# Shaping a minibinder for a universal stress protein

How does a small protein grip both an exposed strand edge and the greasy surface beside it? The edge offers backbone hydrogen bonds, the surface calls for fitted nonpolar side chains, and nearby charges need accommodating. This site belongs to a universal stress protein from Chloroflexota.

Target sequence: MALFGRFQMINKILVPLDGSEFAERVLPFAQELGAKLNAQLMLLWVLHPLIVMSDYDNESYRNLAAQEEIEAGSYLQARREELEEAGLKVNMTLLEGHVADAIVDMACQEEVDLIMMSTHGRSGPDRWIHGSVATKVLQQAPCPVFLVGKQNDGCQKT

Starting binder: QMRIIKSFGEFKVEIETDDDGDFEISFYYNDELEAILYWKSKNVFSPEVEAFFEMFEAAMEENQ

Backbone model:
Amino acid sequence: MALFGRFQMINKILVPLDGSEFAERVLPFAQELGAKLNAQLMLLWVLHPLIVMSDYDNESYRNLAAQEEIEAGSYLQARREELEEAGLKVNMTLLEGHVADAIVDMACQEEVDLIMMSTHGRSGPDRWIHGSVATKVLQQAPCPVFLVGKQNDGCQKT
Amino acid sequence: QMRIIKSFGEFKVEIETDDDGDFEISFYYNDELEAILYWKSKNVFSPEVEAFFEMFEAAMEENQ
């Protein structure tokens, strides 16, 4: 097509991850598209919000939160290095909050052009079409959304 | 509400639009739905379907 590749409208791609193999299914797609469009990938892990029920539980929850942050940072750094080795420009970010809200807020704040994510990640429902995270992102995202997932058990789209 | 089907070997792409101009692009491999691109009409740029199709082909071949 005459306009294909002349005016790249996708420069910044948000890629939410949660450390699961299912969420990682998006990475080959993001790598291929990022390379084809010469786009920057922004890797995002949404940390669980710290919930303190009582003073007695406070230190235990802080230690668990610190552990998650270390795990998430290590994970994202490893994914970034792999993608940079493939020639892409990659940033990584950790946010604390509710997953879908954090994704939408990041997309708005960073003027993201495309969200690429997998459904049925650890924080999602048991079917990718009916995922509460994906549904909320689709409703509120300021940009297009590319969803990767399994279709074996009841996708009715034709 | 246009529906466009493109097929190449093991790959199939279906494109649907609604009256508001929103796009829904479904990507199939061996007749299994693997990915969907959702594009709302309020977004400022057109989808570049060929780039997404080429990306989809390459990514699925790497995962075989």

The binder's fourth strand pairs with the target's V145–G149 stretch, while its helix lies against target P28, F29 and L33. All structures and outcomes here come from computational predictions of the interface, not from measurements. Each mutant is built on, and compared with, the best design so far.

## 1. Neighbors in a loop

Problem: What does N43Q/V44R do to the starting binder?

Solution: It is predicted to be helpful, and both substitutions are carried forward. They make the loop longer-reaching and more polar, but neither position holds a steady target contact before or after, so the contacts leave the gain unexplained.

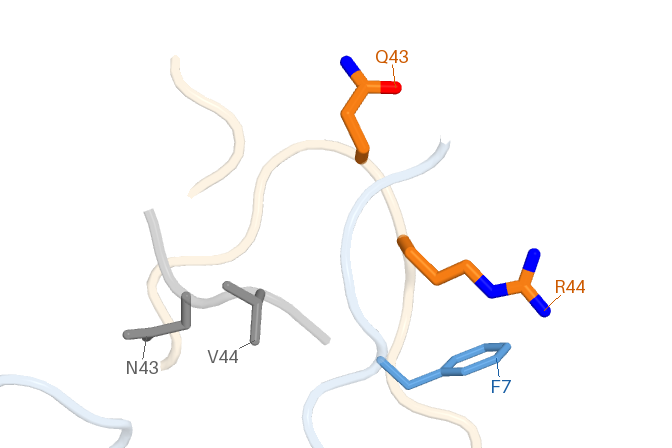
N43Q/V44R near target F7, with the old binder overlaid on the new pose; old side chains are gray, new ones orange and target residues blue. Throughout, dashed lines are the polar contacts of just the one model drawn; the description keeps to bonds found in a majority of the models.

## 2. The pairing strand and a loop

Problem: How does L33K/E34I/I36A/S46Y fare?

Solution: This mutant outperforms in silico and becomes the best design so far. Binder K33 still leans on target W128, and positions 34 and 36 keep their backbone bonds to target G149 and L147. The smaller A36 gives up W128, while Y46 grazes target L3, R6 and Q8. Binder Y38 gains contact with target H130, perhaps given room by the alanine, though no single substitution can be credited.

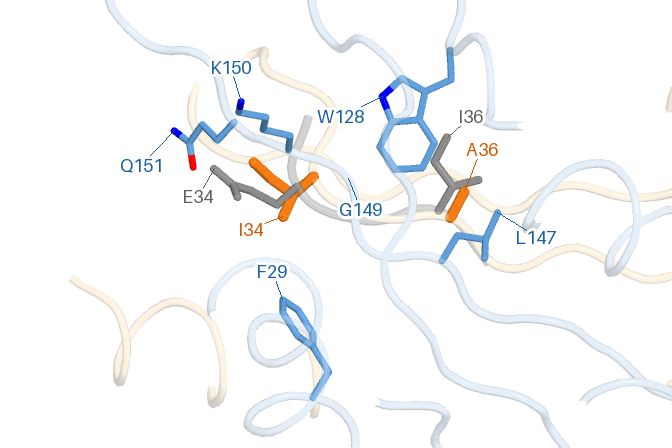
E34I and I36A near target W128, L147 and G149.

## 3. Size and charge on the helix

Problem: What follows from M55A/A58D?

Solution: The pair is predicted to be harmless, without earning a place in the design. Alanine at 55 loses methionine's reach to target F29 and F146 but touches target K36. Binder D58 forms a salt bridge with that lysine as binder E54 loses its own, and sits near the like-charged target E32. Gains and losses may cancel.

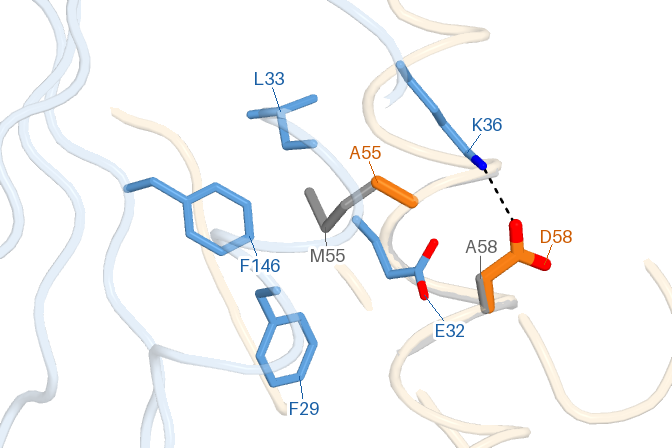
M55A/A58D among target F29, E32, L33, K36 and F146.

## 4. A methionine and a hydroxyl

Problem: How does the pairing strand respond to A35M/Y38F?

Solution: The mutant ranks far lower. Binder M35 adds a contact with target F29, but F38, lacking tyrosine's hydroxyl, loses both the hydrogen bond and the packing with target H130. Binder F45 also leaves target Q8. The missing hydroxyl is a plausible cause, although crowding by methionine could contribute.

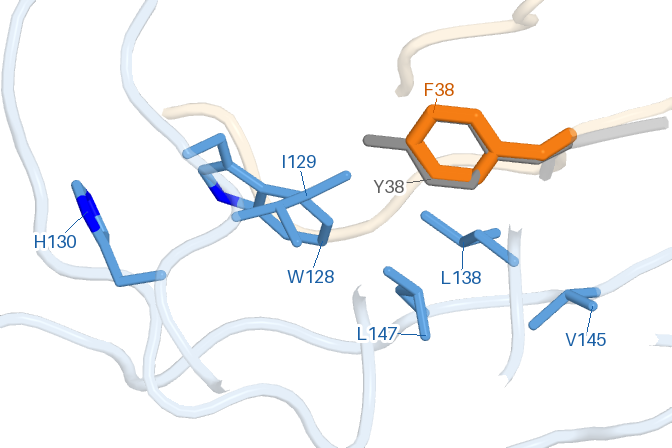
Y38F beside target H130, L138 and L147.

## 5. Strand, loop and helix together

Problem: What happens with L37Q/Y38G/E48L/F52V?

Solution: It underperforms badly in silico, and no reliable pose emerges. Previously, binder L37 and F52 covered target F146, Y38 met target H130, L138 and L147, and E48 touched target F7. Stripping away so much nonpolar surface probably undermines the interface, and glycine also tends to destabilize strands.

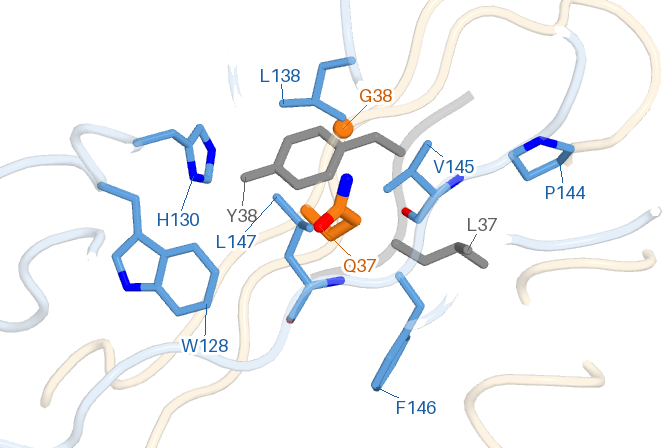
Y38G and L37Q overlaid on the earlier design's pose, near target H130, F146 and L147.

## 6. Two residues facing a phenylalanine

Problem: Where does F27Y/M55L rank?

Solution: Far lower, and the pose shifts. Binder F27, on the third strand, and M55, on the helix, both originally rest on target F146. Y27 has no steady contact, L55 lands on target F7 and L37, and binder F45 loses its partners. A hydroxyl or a branched side chain may fit this nonpolar patch poorly.

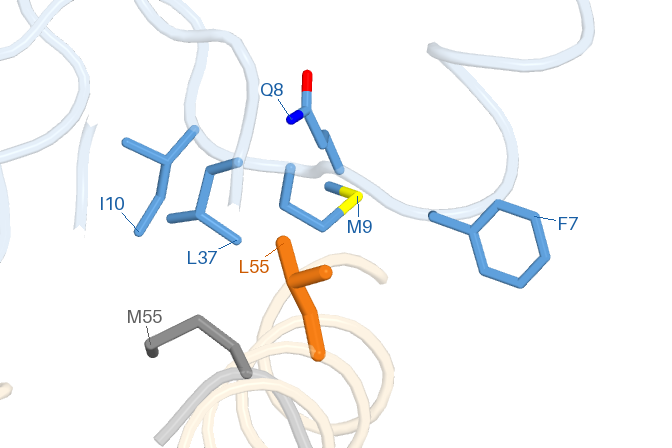
M55L near target F7 and L37, with the old binder overlaid on the new pose.

## 7. Amides on the strand

Problem: What is the effect of E32N/I34Q?

Solution: The ranking is essentially unchanged, so neither is adopted. Binder N32 drops glutamate's contact with target Q151, apparently at little cost. Binder Q34 preserves the bond to target G149, which uses only backbone atoms.

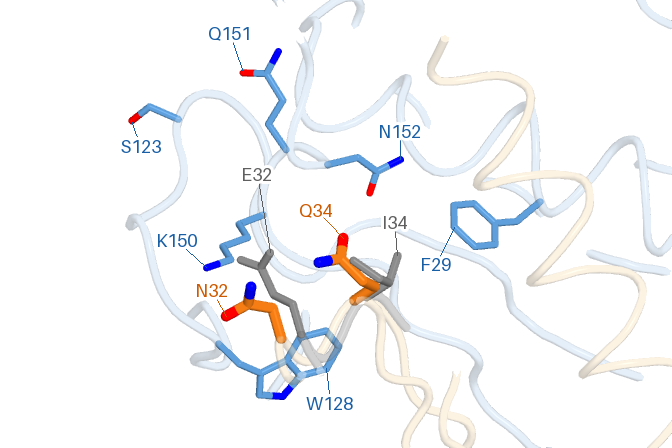
I34Q and E32N near target W128, K150 and Q151.

## 8. Lysines and loop residues

Problem: How does I34K/R44P/Y46V/E50K compare?

Solution: It is predicted to be harmless but no better. Binder K34 adds hydrogen bonds with target Q151, and V46 settles against target F4 and F7, while binder A35 loses target V148. P44 skims target Q8 as arginine did, and position 50 stays clear of the target. Extra contacts at the rim need not bring a gain.

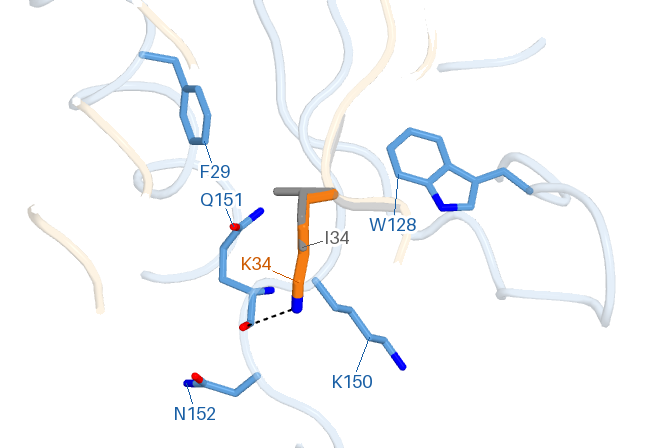
I34K beside target K150, Q151 and N152.

## 9. Redistributing bulk along the strand

Problem: What comes of K33F/A36M/Y38M/E50R?

Solution: The combination is predicted to be very harmful. Binder M36 now contacts the side of target L147, but M38 loses that residue and target H130. Binder F33 leaves target W128, R50 finds no steady partner, and F45 loses its contacts despite small gains elsewhere in its loop. A flexible methionine seems a poor stand-in for tyrosine's ring and hydroxyl, though the other changes may share the blame.

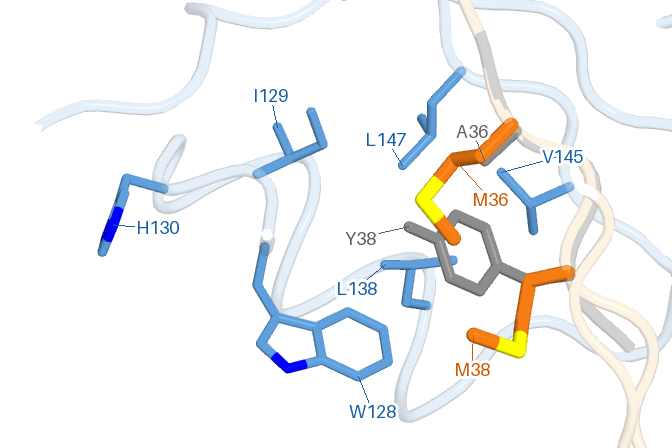
Y38M and A36M near target W128, H130, L138 and L147.

## 10. Scattered nonpolar substitutions

Problem: How does E16I/I34V/R44P/M55A perform?

Solution: It underperforms in silico. Binder A55 again loses target F29 and F146, and V34 keeps its backbone bond. I16 loses a faint contact with target R127, while P44 and F45 both slip off target Q8. M55A and R44P each appeared in a neutral mutant, so their cost, if any, probably depends on context.

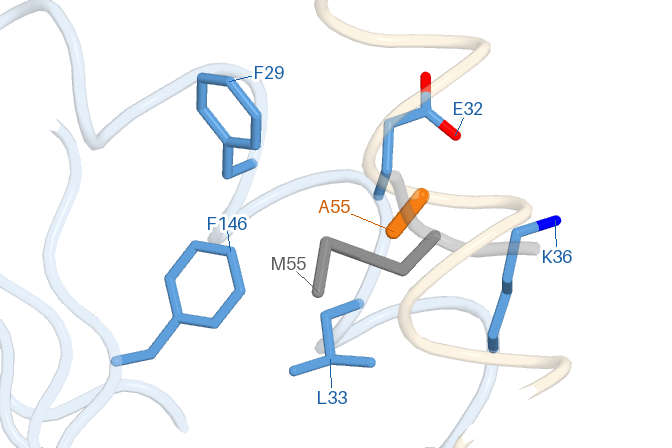
M55A facing target F29, E32, L33, K36 and F146.

## 11. Shortening two glutamates

Problem: What does E16D/E50N change?

Solution: Very little, as the mutant ranks level with the best design so far. On the binder's second strand, D16 no longer brushes target R127, and helix position 50 still has no steady partner. Both appear peripheral.

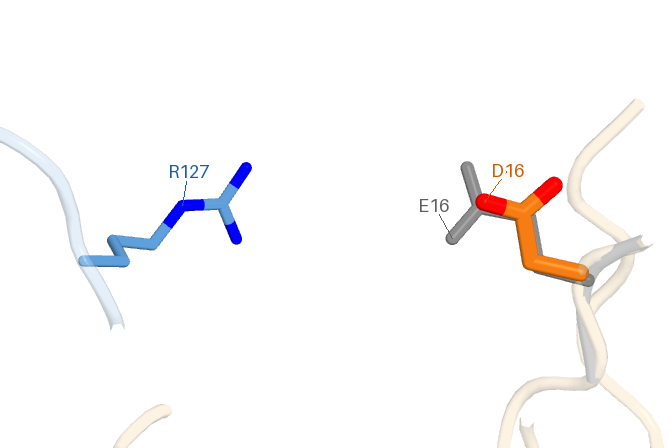
E16D near target R127.

## 12. A histidine with strand and helix changes

Problem: What results from K33L/Q43H/M55A/A58D?

Solution: The mutant ranks much lower. Binder L33 stays on target W128, and A55 and D58 make the same contacts as in mutant 3. In the best design so far, Q43 hydrogen-bonds to the backbone of target A141 and C143. H43 retains those bonds and adds contacts with target P142 and P144, but binder F45 loses target Q8, I10 and P144, with Y46 taking over Q8 and I10. The histidine ring may be displacing the loop, though it is not tested alone.

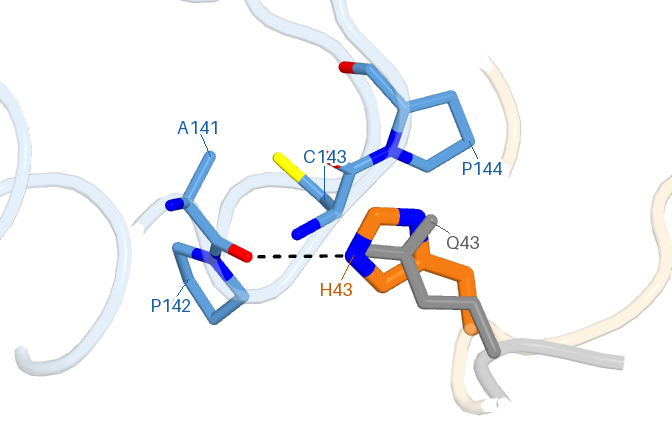
Q43H against target A141, P142, C143 and P144.

## 13. Charges along the helix

Problem: How does E54D/E62K affect the ranking?

Solution: It makes no real difference, and the pair is left behind. Binder D54 keeps the salt bridge to target K36, while K62 turns a like-charge encounter with target E32 into another bridge. Such surface pairs often add little, because water competes for both charges.

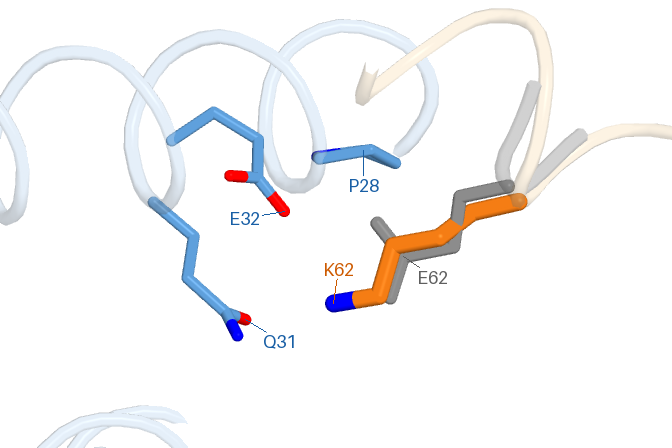
E62K near target P28, Q31 and E32.

## 14. Moving an aromatic ring

Problem: What does Q43F/F45L do in the binder's loop?

Solution: It is predicted to be harmful. Binder F43 lies along target P142, C143 and P144, but its ring cannot make glutamine's hydrogen bonds. The smaller L45 keeps target Q8 and loses I10 and P144. Either loss could account for the decline.

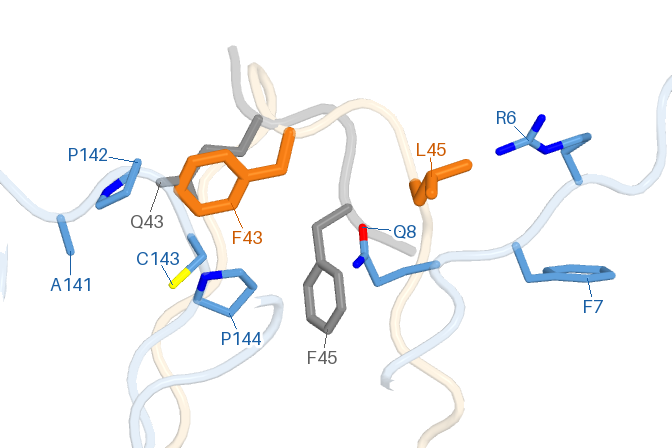
Q43F/F45L near target Q8, A141, C143 and P144.

## 15. Larger side chains at the rim

Problem: How does Y46W/E50R turn out?

Solution: This mutant ranks lower. Binder W46 loses tyrosine's light touch on target L3, R6 and Q8, and R50 has no steady contact. Binder F45 also parts from target Q8, hinting that the bulkier ring disturbs the loop.

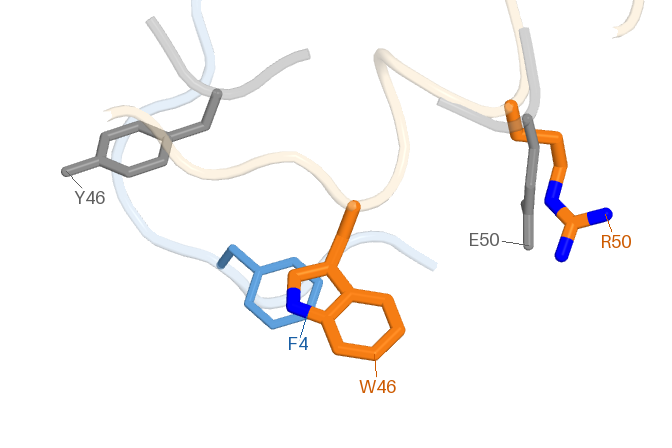
Y46W/E50R near target F4, with the old binder overlaid on the new pose.

## 16. In and just before the helix

Problem: What is the outcome of E48K/A51S/F56A/M60L?

Solution: It underperforms by a wide margin in silico. Binder K48 leaves target F7, and S51 only grazes target K36. A56 and L60 still touch target F29, but binder F52 loses target I10 and L114, and F45 loses target Q8. Removing the large ring at 56 may unseat the helix, although no substitution is isolated.

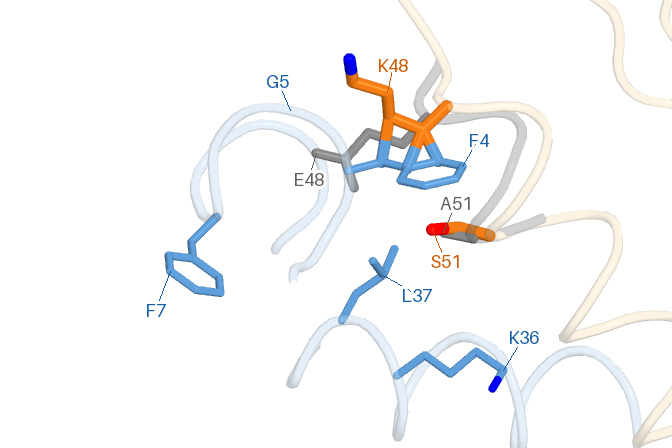
E48K and A51S near target F7, K36 and L37.

## 17. Trading rings between loop and helix

Problem: How does the binder take I34Q/F45I/E50V/A59F?

Solution: The set is predicted to be strongly harmful. Binder Q34 keeps its backbone bond and V50 stays away from the target, but I45 retains only target P144, losing Q8 and I10. F59 meets target P28 and F29 as alanine did, while binder A58 loses target E32. A loosened loop or a crowded helix could be responsible.

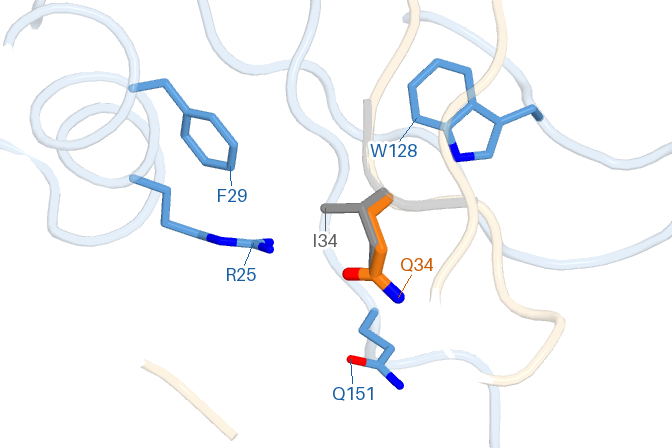
I34Q near target F29, W128 and Q151.

## 18. Substitutions across the interface

Problem: Where does I34L/R44E/F56V/N63F place?

Solution: It ranks lower. Binder L34 keeps its backbone bond, E44 still skims target Q8, V56 touches target F29, and F63 sits more firmly on target P28. The one contact lost is between binder F45 and target Q8. Reduced bulk at 56 may matter, but the contacts do not settle the cause.

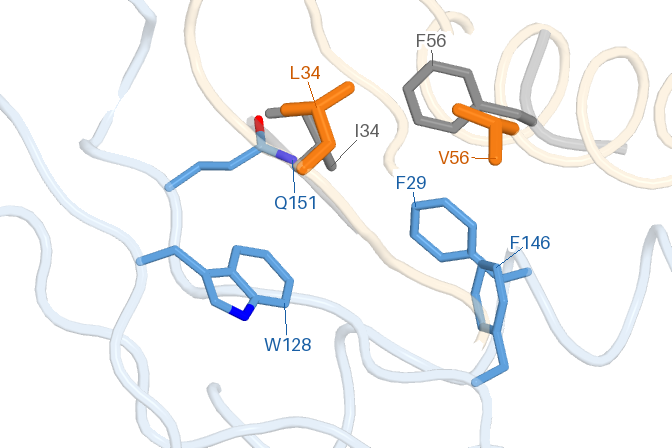
I34L and F56V near target F29, W128 and F146.

## What the target wants

The best design overall is mutant 2, carrying N43Q/V44R and L33K/E34I/I36A/S46Y. It ranks far higher than the start, with a confidently predicted interface.

Final binder: QMRIIKSFGEFKVEIETDDDGDFEISFYYNDEKIAALYWKSKQRFYPEVEAFFEMFEAAMEENQ

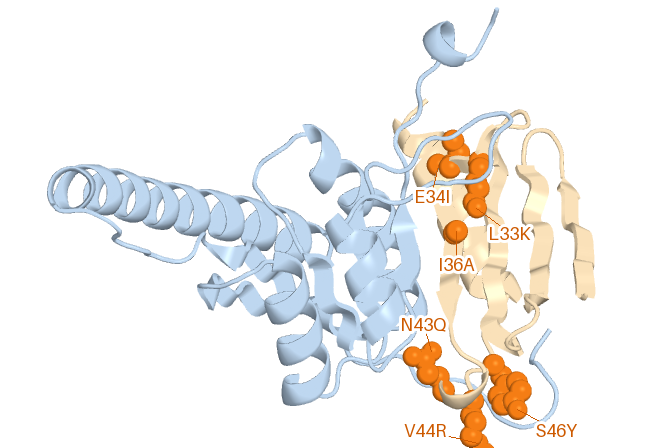
The final complex, with the target pale blue, the binder pale orange and side chains that differ from the start as orange spheres.

The predictions favor a binder strand whose positions 34, 36 and 38 pair with the backbone of target G149, L147 and V145. Position 34 accepts varied side chains and alanine suffices at 36. Tyrosine is preferred at 38, where it covers target L138 and L147 and hydrogen-bonds to target H130.

They also favor nonpolar packing around target F146 and F29, supplied by binder F27, A35, L37, F52, M55 and F56, although alanine at 55 is tolerated in one combination. In the binder's loop, Q43 provides hydrogen bonds to the target backbone and F45 spans target Q8, I10 and P144. Every lower-ranking mutant with a reliable pose loses some contact at position 45.

The changes to avoid, judging from combined substitutions, are replacing binder Y38 or F45, shrinking F52 or F56, and placing a ring at 43. Extra salt bridges and rim contacts bring no predicted gain here.